The target is the cetacean mitochondrial citrate synthase-lysine N-methyltransferase, CSKMT. The site combines an aromatic loop, several acidic side chains and hydrophobic patches on nearby helices.

Target sequence: MAALRRTLHLASLAAGARRAVAGSLAGSCLADRRLWDKLPAQTRQGSAGTFDWFFGYEEAQELLLPLLQEAPAACPLRVLDVGCGTSSLCTGLYTKCPHPVGVLGVDFSPVAVAHMNSLLEGGQGQTPLCPGHPASRLHFMQANALNLQPVASSGSFHLVLDKGTWDALAQAGLPGAYQLLSECLRVLSPGGTLIQFSDEDPDVRLPCLEQGSQGWTVSVQELGPFGGITYFAYLVQDSN

Starting minibinder, 69 residues: MRWRDDYTPEERRRADERRRRKRRLIFEIDLAKVQEAAEAARGGSGEQRALIAYLFARLFAIFKSVLRD

Computed backbone of the complex, before any changes:
């Protein structure tokens, strides 16, 4: 009862926001990008026009960049963000990693994908994103995290990222979360790393990851605190 | 690695309570961020409205357990 009432209240707030946005549209033909530039400072911490659950690229880069520095500079390392939404992980890697990377962000939502491609390509008069290395690439595609075959070959990614996607799927039931994990491991190259970013404590997440990643090494690194909150990175790597 | 094996039954109950409080705090923080994004997007396009709706839907998906409570 109380959770349902809070959910209905939140839906009313969302409706109010939609109404306010519609009312202002009549007075402006300006691009959506300029409205995004007016978003609160915490929305902008990752990069302009992105929104991050938990934390963004700026917080994650200390963990991510060392994993990309050890690859041959002449051969771009491939990075997959599964359930990328509108997060700053992909754009941050693309624009700020000094080594060549090939970044693919996938999400089920066509709205999120369209937004992220607009940021990348510089839609509606904005400047396209500039890569940190001239050989780096970035793409956003709509995809089902439970079946990545149409967009991701087995063994083809050096780094696979999951920030909040396990968390969302596990709420609907563990079978979907395990299917996500199976797909992440399928696309992971030899010597590659899967990272799940979450607030979920190790005594809850590690048993699940160990069950779903048999034959892999599972470890955890504490992150933060960010905004007073301790987070975790769960790493799944080849045992060798 | 020292995880659940170090907990007595009472320590486990306290840990469960701390985890629920932590998840609720994160939900409230992230809700406030989405609400601020929605407020700042007043006067935006239909695409901006769809994006705000997407952010609310994703928030509720991640924190479904908090909403049941």
């Amino acid at each position: 009862m109380a959770a349902l009432r809070r959910t209905l209240h939140l839906a009313s707030l969302a409706a109010g926001a939609r109404r306010a946005v519609a009312g202002s549209l009549a007075g402006s033909c300006l691009a959506d990008r300029r409205l995004w530039d007016k978003l609160p400072a915490q929305t902008r911490q990752g990069s302009a026009g992105t929104f991050d659950w938990f934390f963004g690229y700026e917080e994650a880069q200390e963990l991510l960049l060392p994993l990309l520095q050890e690859a041959p500079a002449a051969c771009p390392l491939r990075v997959l963000d599964v359930g990328c939404g509108t997060s700053s992980l992909c754009t941050g890697l693309y624009t700020k990693c000094p080594h060549p990377v090939g970044v693919l962000g996938v999400d089920f939502s066509p709205v999120a994908v369209a937004h992220m491609n607009s940021l990348l390509e510089g839609g509606q008069g904005q400047t396209p994103l500039c890569p940190g290395h001239p050989a780096s690439r970035l793409h956003f595609m709509q995809a089902n995290a439970l079946n990545l075959q149409p967009v991701a070959s087995s063994g083809s990614f050096h780094l696979v990222l999951d920030k909040g996607t396990w968390d969302a799927l596990a709420q609907a039931g563990l079978p979907g979360a395990y299917q996500l994990l199976s797909e992440c491991l399928r696309v992971l190259s030899p010597g590659g790393t899967l990272i799940q970013f979450s607030d979920e404590d190790p005594d809850v997440r590690l048993p699940c990851l160990e069950q779903g990643s048999q034959g892999w090494t599972v470890s955890v690194q504490e992150l933060g605190p960010f905004g007073g909150i301790t987070y975790f990175a769960y790493l799944v790597q080849d045992s060798n | 690695m020292r995880w659940r094996d170090d907990y007595t039954p009472e320590e486990r109950r306290r840990a469960d309570e701390r985890r629920r409080r932590k998840r609720r705090l994160i939900f409230e923080i992230d809700l406030a961020k989405v609400q601020e994004a929605a407020e700042a997007a007043r006067g935006g396009s239909g695409e901006q409205r769809a994006l705000i709706a997407y952010l609310f839907a994703r928030l509720f998906a991640i924190f479904k357990s908090v909403l049941r409570d």

Both binder helices meet the target loop carrying Phe51, Trp53 and Phe54, while helix 1 and the N-terminal loop follow the target's acidic stretch from Asp199 to Asp203. All structures are predicted, and every effect comes from comparing modelled interfaces rather than from measurement.

## Mutant 1: Leu51Ala/Asp69Lys

In helix 2, Leu51 rests against target Val111 and His115; terminal Asp69 has no lasting partner. The mutant ranks lower than the start. Ala51 only grazes Val111 and Lys69 stays free, so lost hydrophobic contact is the likely cost.

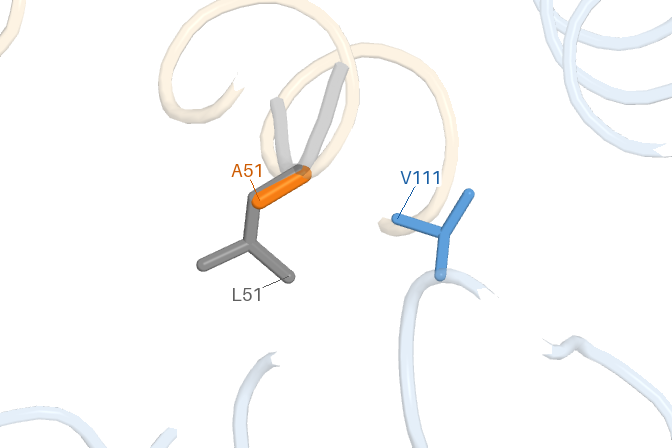
Leu51Ala near target Val111, with the old binder overlaid on the new pose: old side chain gray, new orange, target blue. Only one of the repeated predictions is pictured each time, with dashes for its possible hydrogen bonds; only those that persist from model to model count as bonds in the text.

## Mutant 2: Arg24Leu/Ala41Ile

Neither of these helix 1 residues steadily engages the target. The pair is predicted to be deleterious. Leu24 reaches target Arg6, Ile41 finds no partner and the binder shifts, none of which clearly explains the decline.

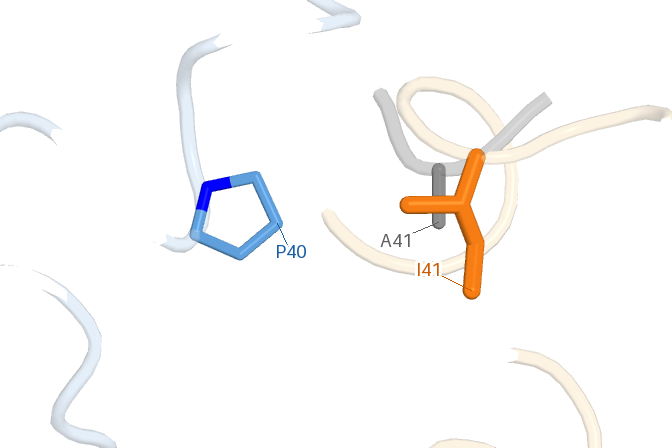
Ala41Ile near target Pro40, with the old binder overlaid on the new pose.

## Mutant 3: Leu31Phe/Ala61Ile

Leu31 in helix 1 lacks a partner, while Ala61 in helix 2 brushes target Asp167, Ala168 and Gln171. Enlarging both is predicted to diminish binding. Ile61 presses on Ala168 and Phe31 gains nothing; the added bulk may disturb how the helices sit.

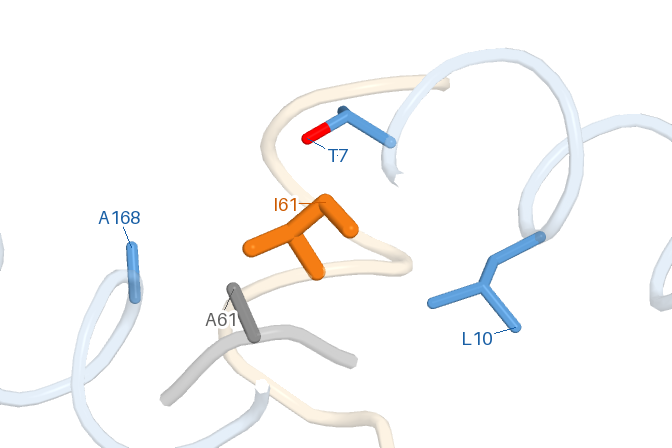
Ala61Ile with target Thr7, Leu10 and Ala168.

## Mutant 4: Asp30Val/Gly43Val

Asp30 in helix 1 lies against target Trp53; Gly43 sits free between the helices. This combination is predicted to destabilize the complex. Val30 adds target Phe51, but binder Ile26 loses Phe54 and binder Val34 loses Trp53, suggesting a poorer overall fit to the aromatic loop.

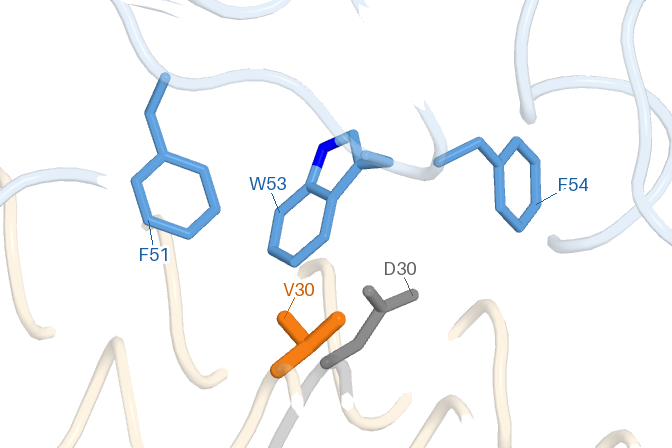
Asp30Val with target Phe51, Trp53 and Phe54.

## Mutant 5: Tyr7Glu/Phe63Leu/Leu67Phe

Loop residue Tyr7 skims target Asp203, and in helix 2, Phe63 and Leu67 skim target Phe54 and Ala3 respectively. The mutant ranks lower. No replacement holds a contact, and binder Trp3 and Arg58 both lose interactions. Placing glutamate near an acidic surface may contribute.

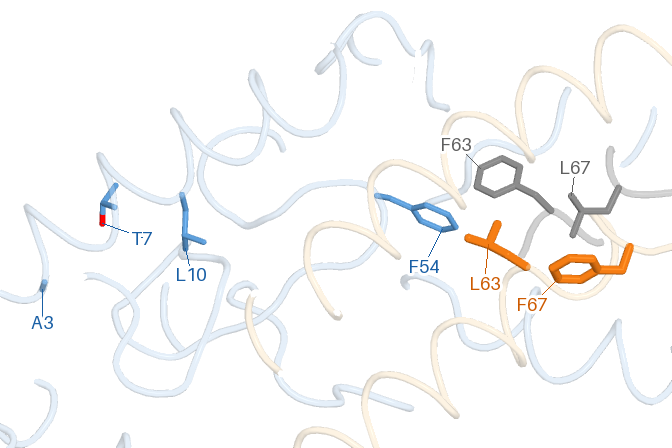
Phe63Leu/Leu67Phe with target Ala3, Thr7, Leu10 and Phe54.

## Mutant 6: Gln35Glu/Arg49Gln/Arg58Thr

Gln35 and Arg49 are unengaged. Arg58, in helix 2, lies on target Trp53, forms a salt bridge to Asp107, and hydrogen-bonds to Thr165 and the Gly83 backbone. The changes are predicted to be neutral and are not kept. Thr58 retains only Trp53, but binder Glu35 and Glu28 now pair with target Arg18, and Gln49 meets target Leu4 and Thr7, perhaps compensating.

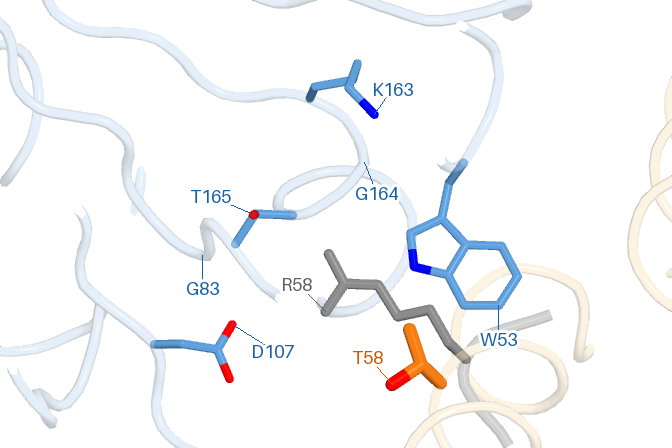
Arg58Thr with target Trp53, Gly83, Asp107 and Thr165.

## Mutant 7: Ala50Arg/Leu51Phe

These helix 2 neighbours share target Val111, and Leu51 also meets His115. Binding is predicted to diminish. Arg50 keeps Val111, Phe51 trades it for target Thr86, and binder Leu51's distant helix-mate Ile62 leaves target Ala168. The larger side chains may displace the helix.

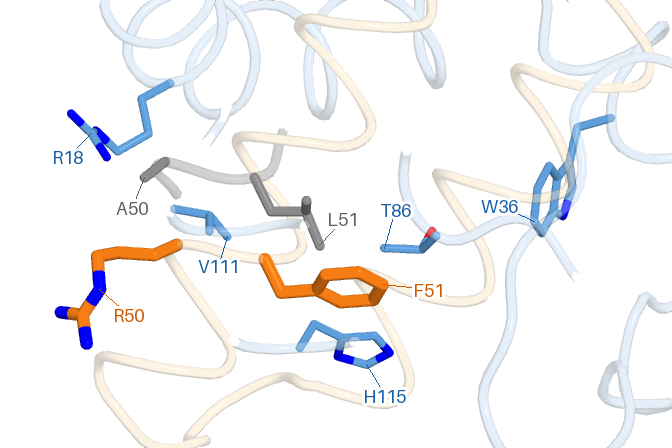
Ala50Arg/Leu51Phe with target Thr86, Val111 and His115.

## Mutant 8: Leu31Glu/Arg58Lys

Leu31 has no regular partner, whereas Arg58 holds target Trp53 and the polar network around Asp107. The mutant ranks far lower. It cannot be reliably placed on the target, so contacts offer no explanation. Since mutant 6 tolerates losing the arginine, Glu31 is also a suspect.

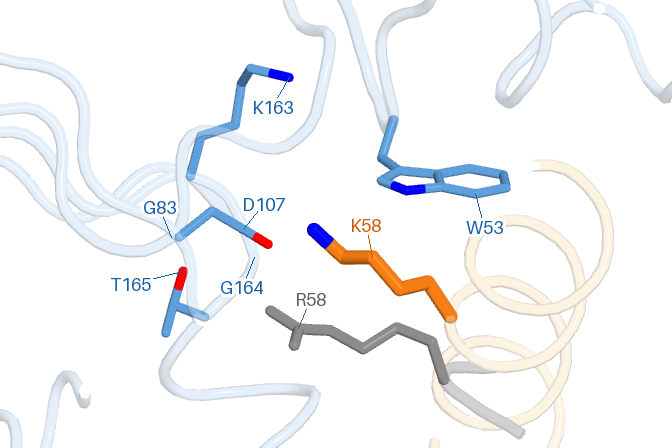
Arg58Lys with target Trp53, Gly83, Asp107 and Thr165.

## Mutant 9: Leu25Gln/Arg42Phe/Gly44Ser

Binder Leu25, in helix 1, contacts target Ile229; Arg42 and Gly44 are free in the connecting loop. The set is predicted to be deleterious. Gln25 still meets Ile229, and both new loop residues graze target Arg33. A polar amide plausibly suits isoleucine less well than leucine does.

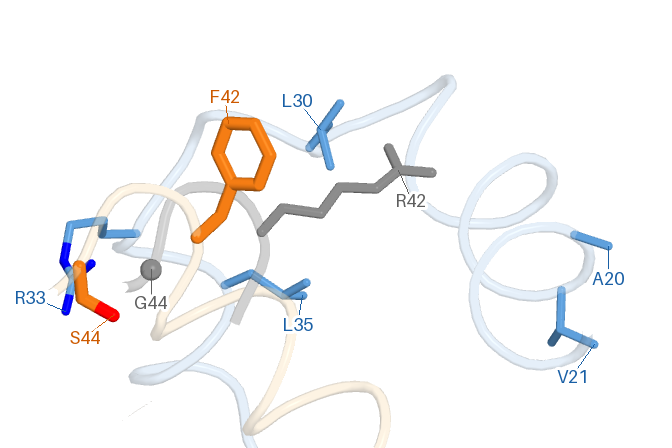
Arg42Phe/Gly44Ser with target Leu30, Arg33 and Leu35.

## Mutant 10: Lys33Glu/Gly43Arg/Gly46Met

Lys33 in helix 1 lies along target Phe51, while the glycines, around the start of helix 2, make no sustained contact. These changes are predicted to destabilize the complex greatly. No trustworthy arrangement emerges. Charge reversal near target Asp52, or loss of glycine flexibility at the turn, could be responsible.

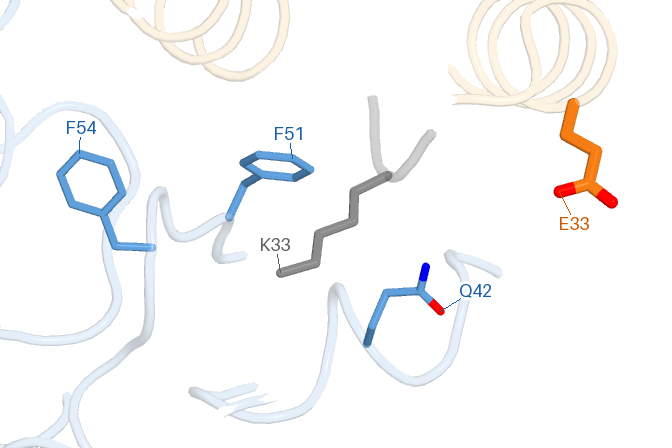
Lys33Glu overlaid on the earlier pose, with target Gln42, Phe51 and Phe54.

## Mutant 11: Gln48His/Leu59Asn/Val66Asn

Of these helix 2 residues, only Leu59 engages the target, at Trp53. The mutant ranks much lower. Asn59 still adjoins the ring, His48 brushes target Leu30 and Asp32, and binder Arg58 loses its bond to target Thr165. Asparagine is polar and a poor helix former, so both packing and the helix may suffer.

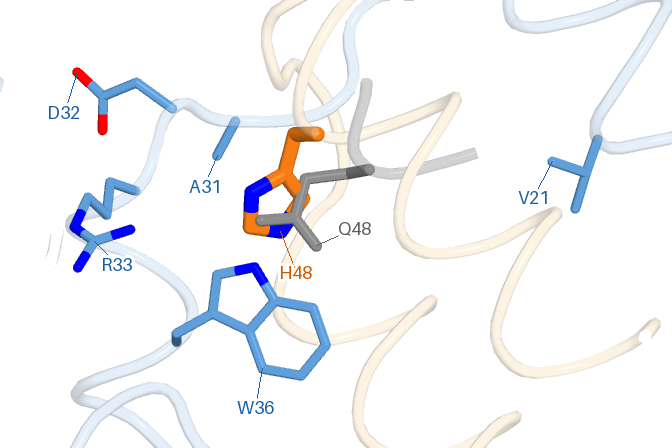
Gln48His with target Ala31, Asp32 and Trp36.

## Mutant 12: Trp3Tyr/Phe56Tyr

In the N-terminal loop, Trp3 covers target Pro202, Leu206 and Val220; Phe56 in helix 2 is unengaged. The pair is predicted to boost binding and becomes the running best. Tyr3 lies against target Leu206, Pro207 and Glu210, hydrogen-bonding to the glutamate, and binder Arg4 gains a backbone bond to target Asp203. Tyr56 stays free, making Tyr3 the likelier contributor, though neither is tested alone.

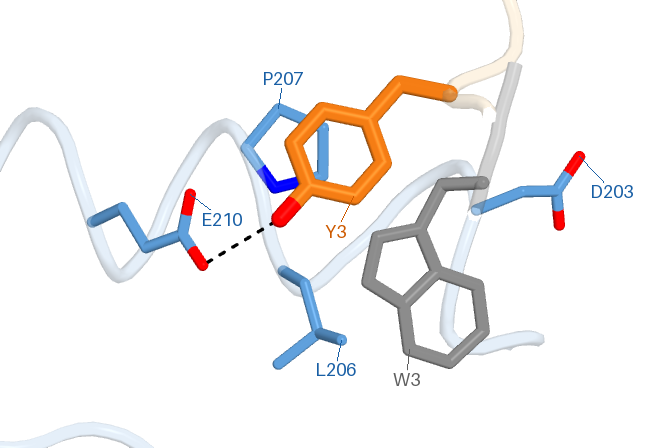
Trp3Tyr with target Leu206, Pro207 and Glu210, the old binder overlaid on the new pose.

## Mutant 13: Arg23Tyr/Tyr56His

Arg23 in helix 1 forms salt bridges with target Asp167 and Asp199, despite the target's nearby Arg205; Tyr56 has no partner. Against the new running best, this is predicted to be strongly deleterious. Tyr23 touches Asp199 and hydrogen-bonds to target Gln171, probably a poor exchange for charge pairing. His56 remains unengaged but could affect the fold.

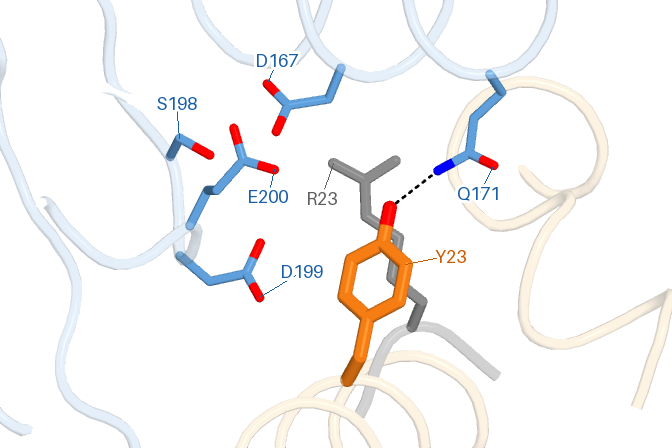
Arg23Tyr with target Asp167, Gln171 and Asp199.

## Mutant 14: Ile26Thr/Asp30Gln

On helix 1, Ile26 meets target Phe54, Asp199 and Ile229, and Asp30 meets Trp53. The mutant ranks about level with the running best, which stands. Thr26 hydrogen-bonds to Asp199 and Gln30 to the Phe54 backbone. These gains may be offset as Thr26 leaves Ile229 and binder Tyr3 leaves target Leu206 and Pro207.

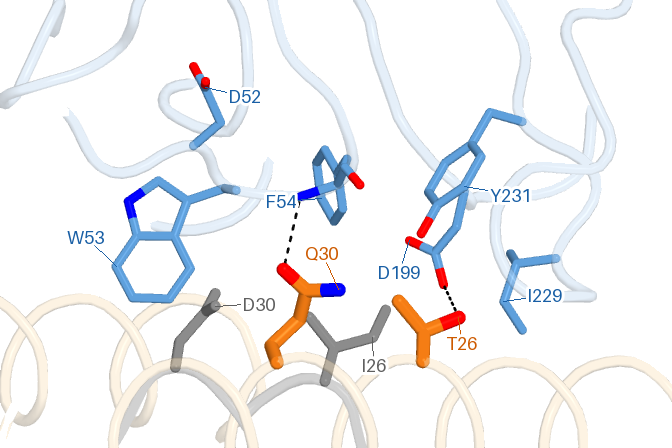
Ile26Thr/Asp30Gln with target Trp53, Phe54, Asp199 and Ile229.

## Mutant 15: Arg4Tyr/Ile62Leu/Ser65Asp

Loop residue Arg4 bonds to the backbone of target Asp203 and touches Val204. In helix 2, Ile62 contacts target Trp53 and Ala168, and Ser65 makes a backbone bond to target Gln171. Together the changes are predicted to stabilize the complex, and all carry forward. Tyr4 adds packing against Asp203, Leu62 additionally reaches target Phe54, Asp167 and Gln171, and Asp65 bonds further to Gln171. This closer fit seems to outweigh salt bridges lost by binder Arg19 and Arg23, although no change can be singled out.

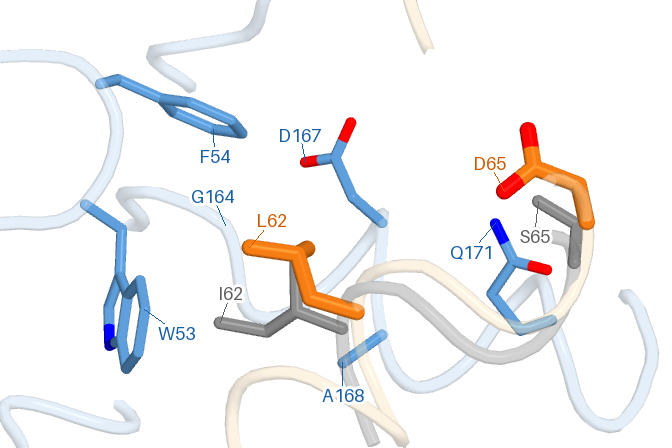
Ile62Leu/Ser65Asp with target Trp53, Phe54, Asp167, Ala168 and Gln171.

## Mutant 16: Glu28Leu/Arg58Thr

Glu28 in helix 1 is free, while Arg58 contacts target Trp53 and pairs with Asp107. The predicted effect is neutral, leaving the running best unchanged. Thr58 keeps Trp53, and Leu28 finds target Val21 and Leu25. New hydrophobic contact may balance the missing salt bridge.

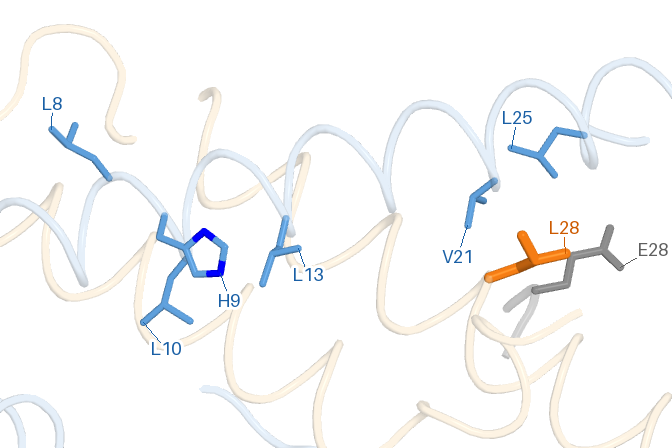
Glu28Leu with target Leu13, Val21 and Leu25.

## What the target wants

The best design overall is mutant 15, which carries Trp3Tyr/Arg4Tyr/Phe56Tyr/Ile62Leu/Ser65Asp. It ranks higher than the start and has a confidently predicted interface.

Final sequence: MRYYDDYTPEERRRADERRRRKRRLIFEIDLAKVQEAAEAARGGSGEQRALIAYLYARLFALFKDVLRD

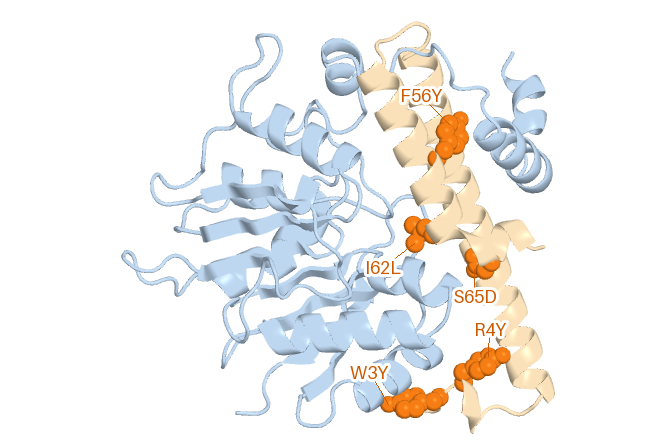
The final complex, target pale blue and binder pale orange, with side chains that differ from the start as orange spheres.

The predictions favor hydrophobic cover for the target's Phe51, Trp53 and Phe54, supplied by binder Ile26, Val34, Leu55, Leu59 and Leu62, with leucines at 25 and 51 on neighbouring patches. They also favor positive charge at binder 22 and 23, facing target Asp199 and Asp201. At the edges, the preferred side chains combine packing with hydrogen bonds: binder tyrosines along target Asp203 to Glu210, and binder Asp65 at target Gln171. Binder Arg58 appears replaceable by threonine when other contacts form.

Because changes always come in groups, the warnings are inferences. On the binder, the predictions disfavor shrinking or enlarging Leu51, making Leu25 or Leu59 polar, removing the positive charge at 23 or 33, and replacing the glycines around the turn between the helices.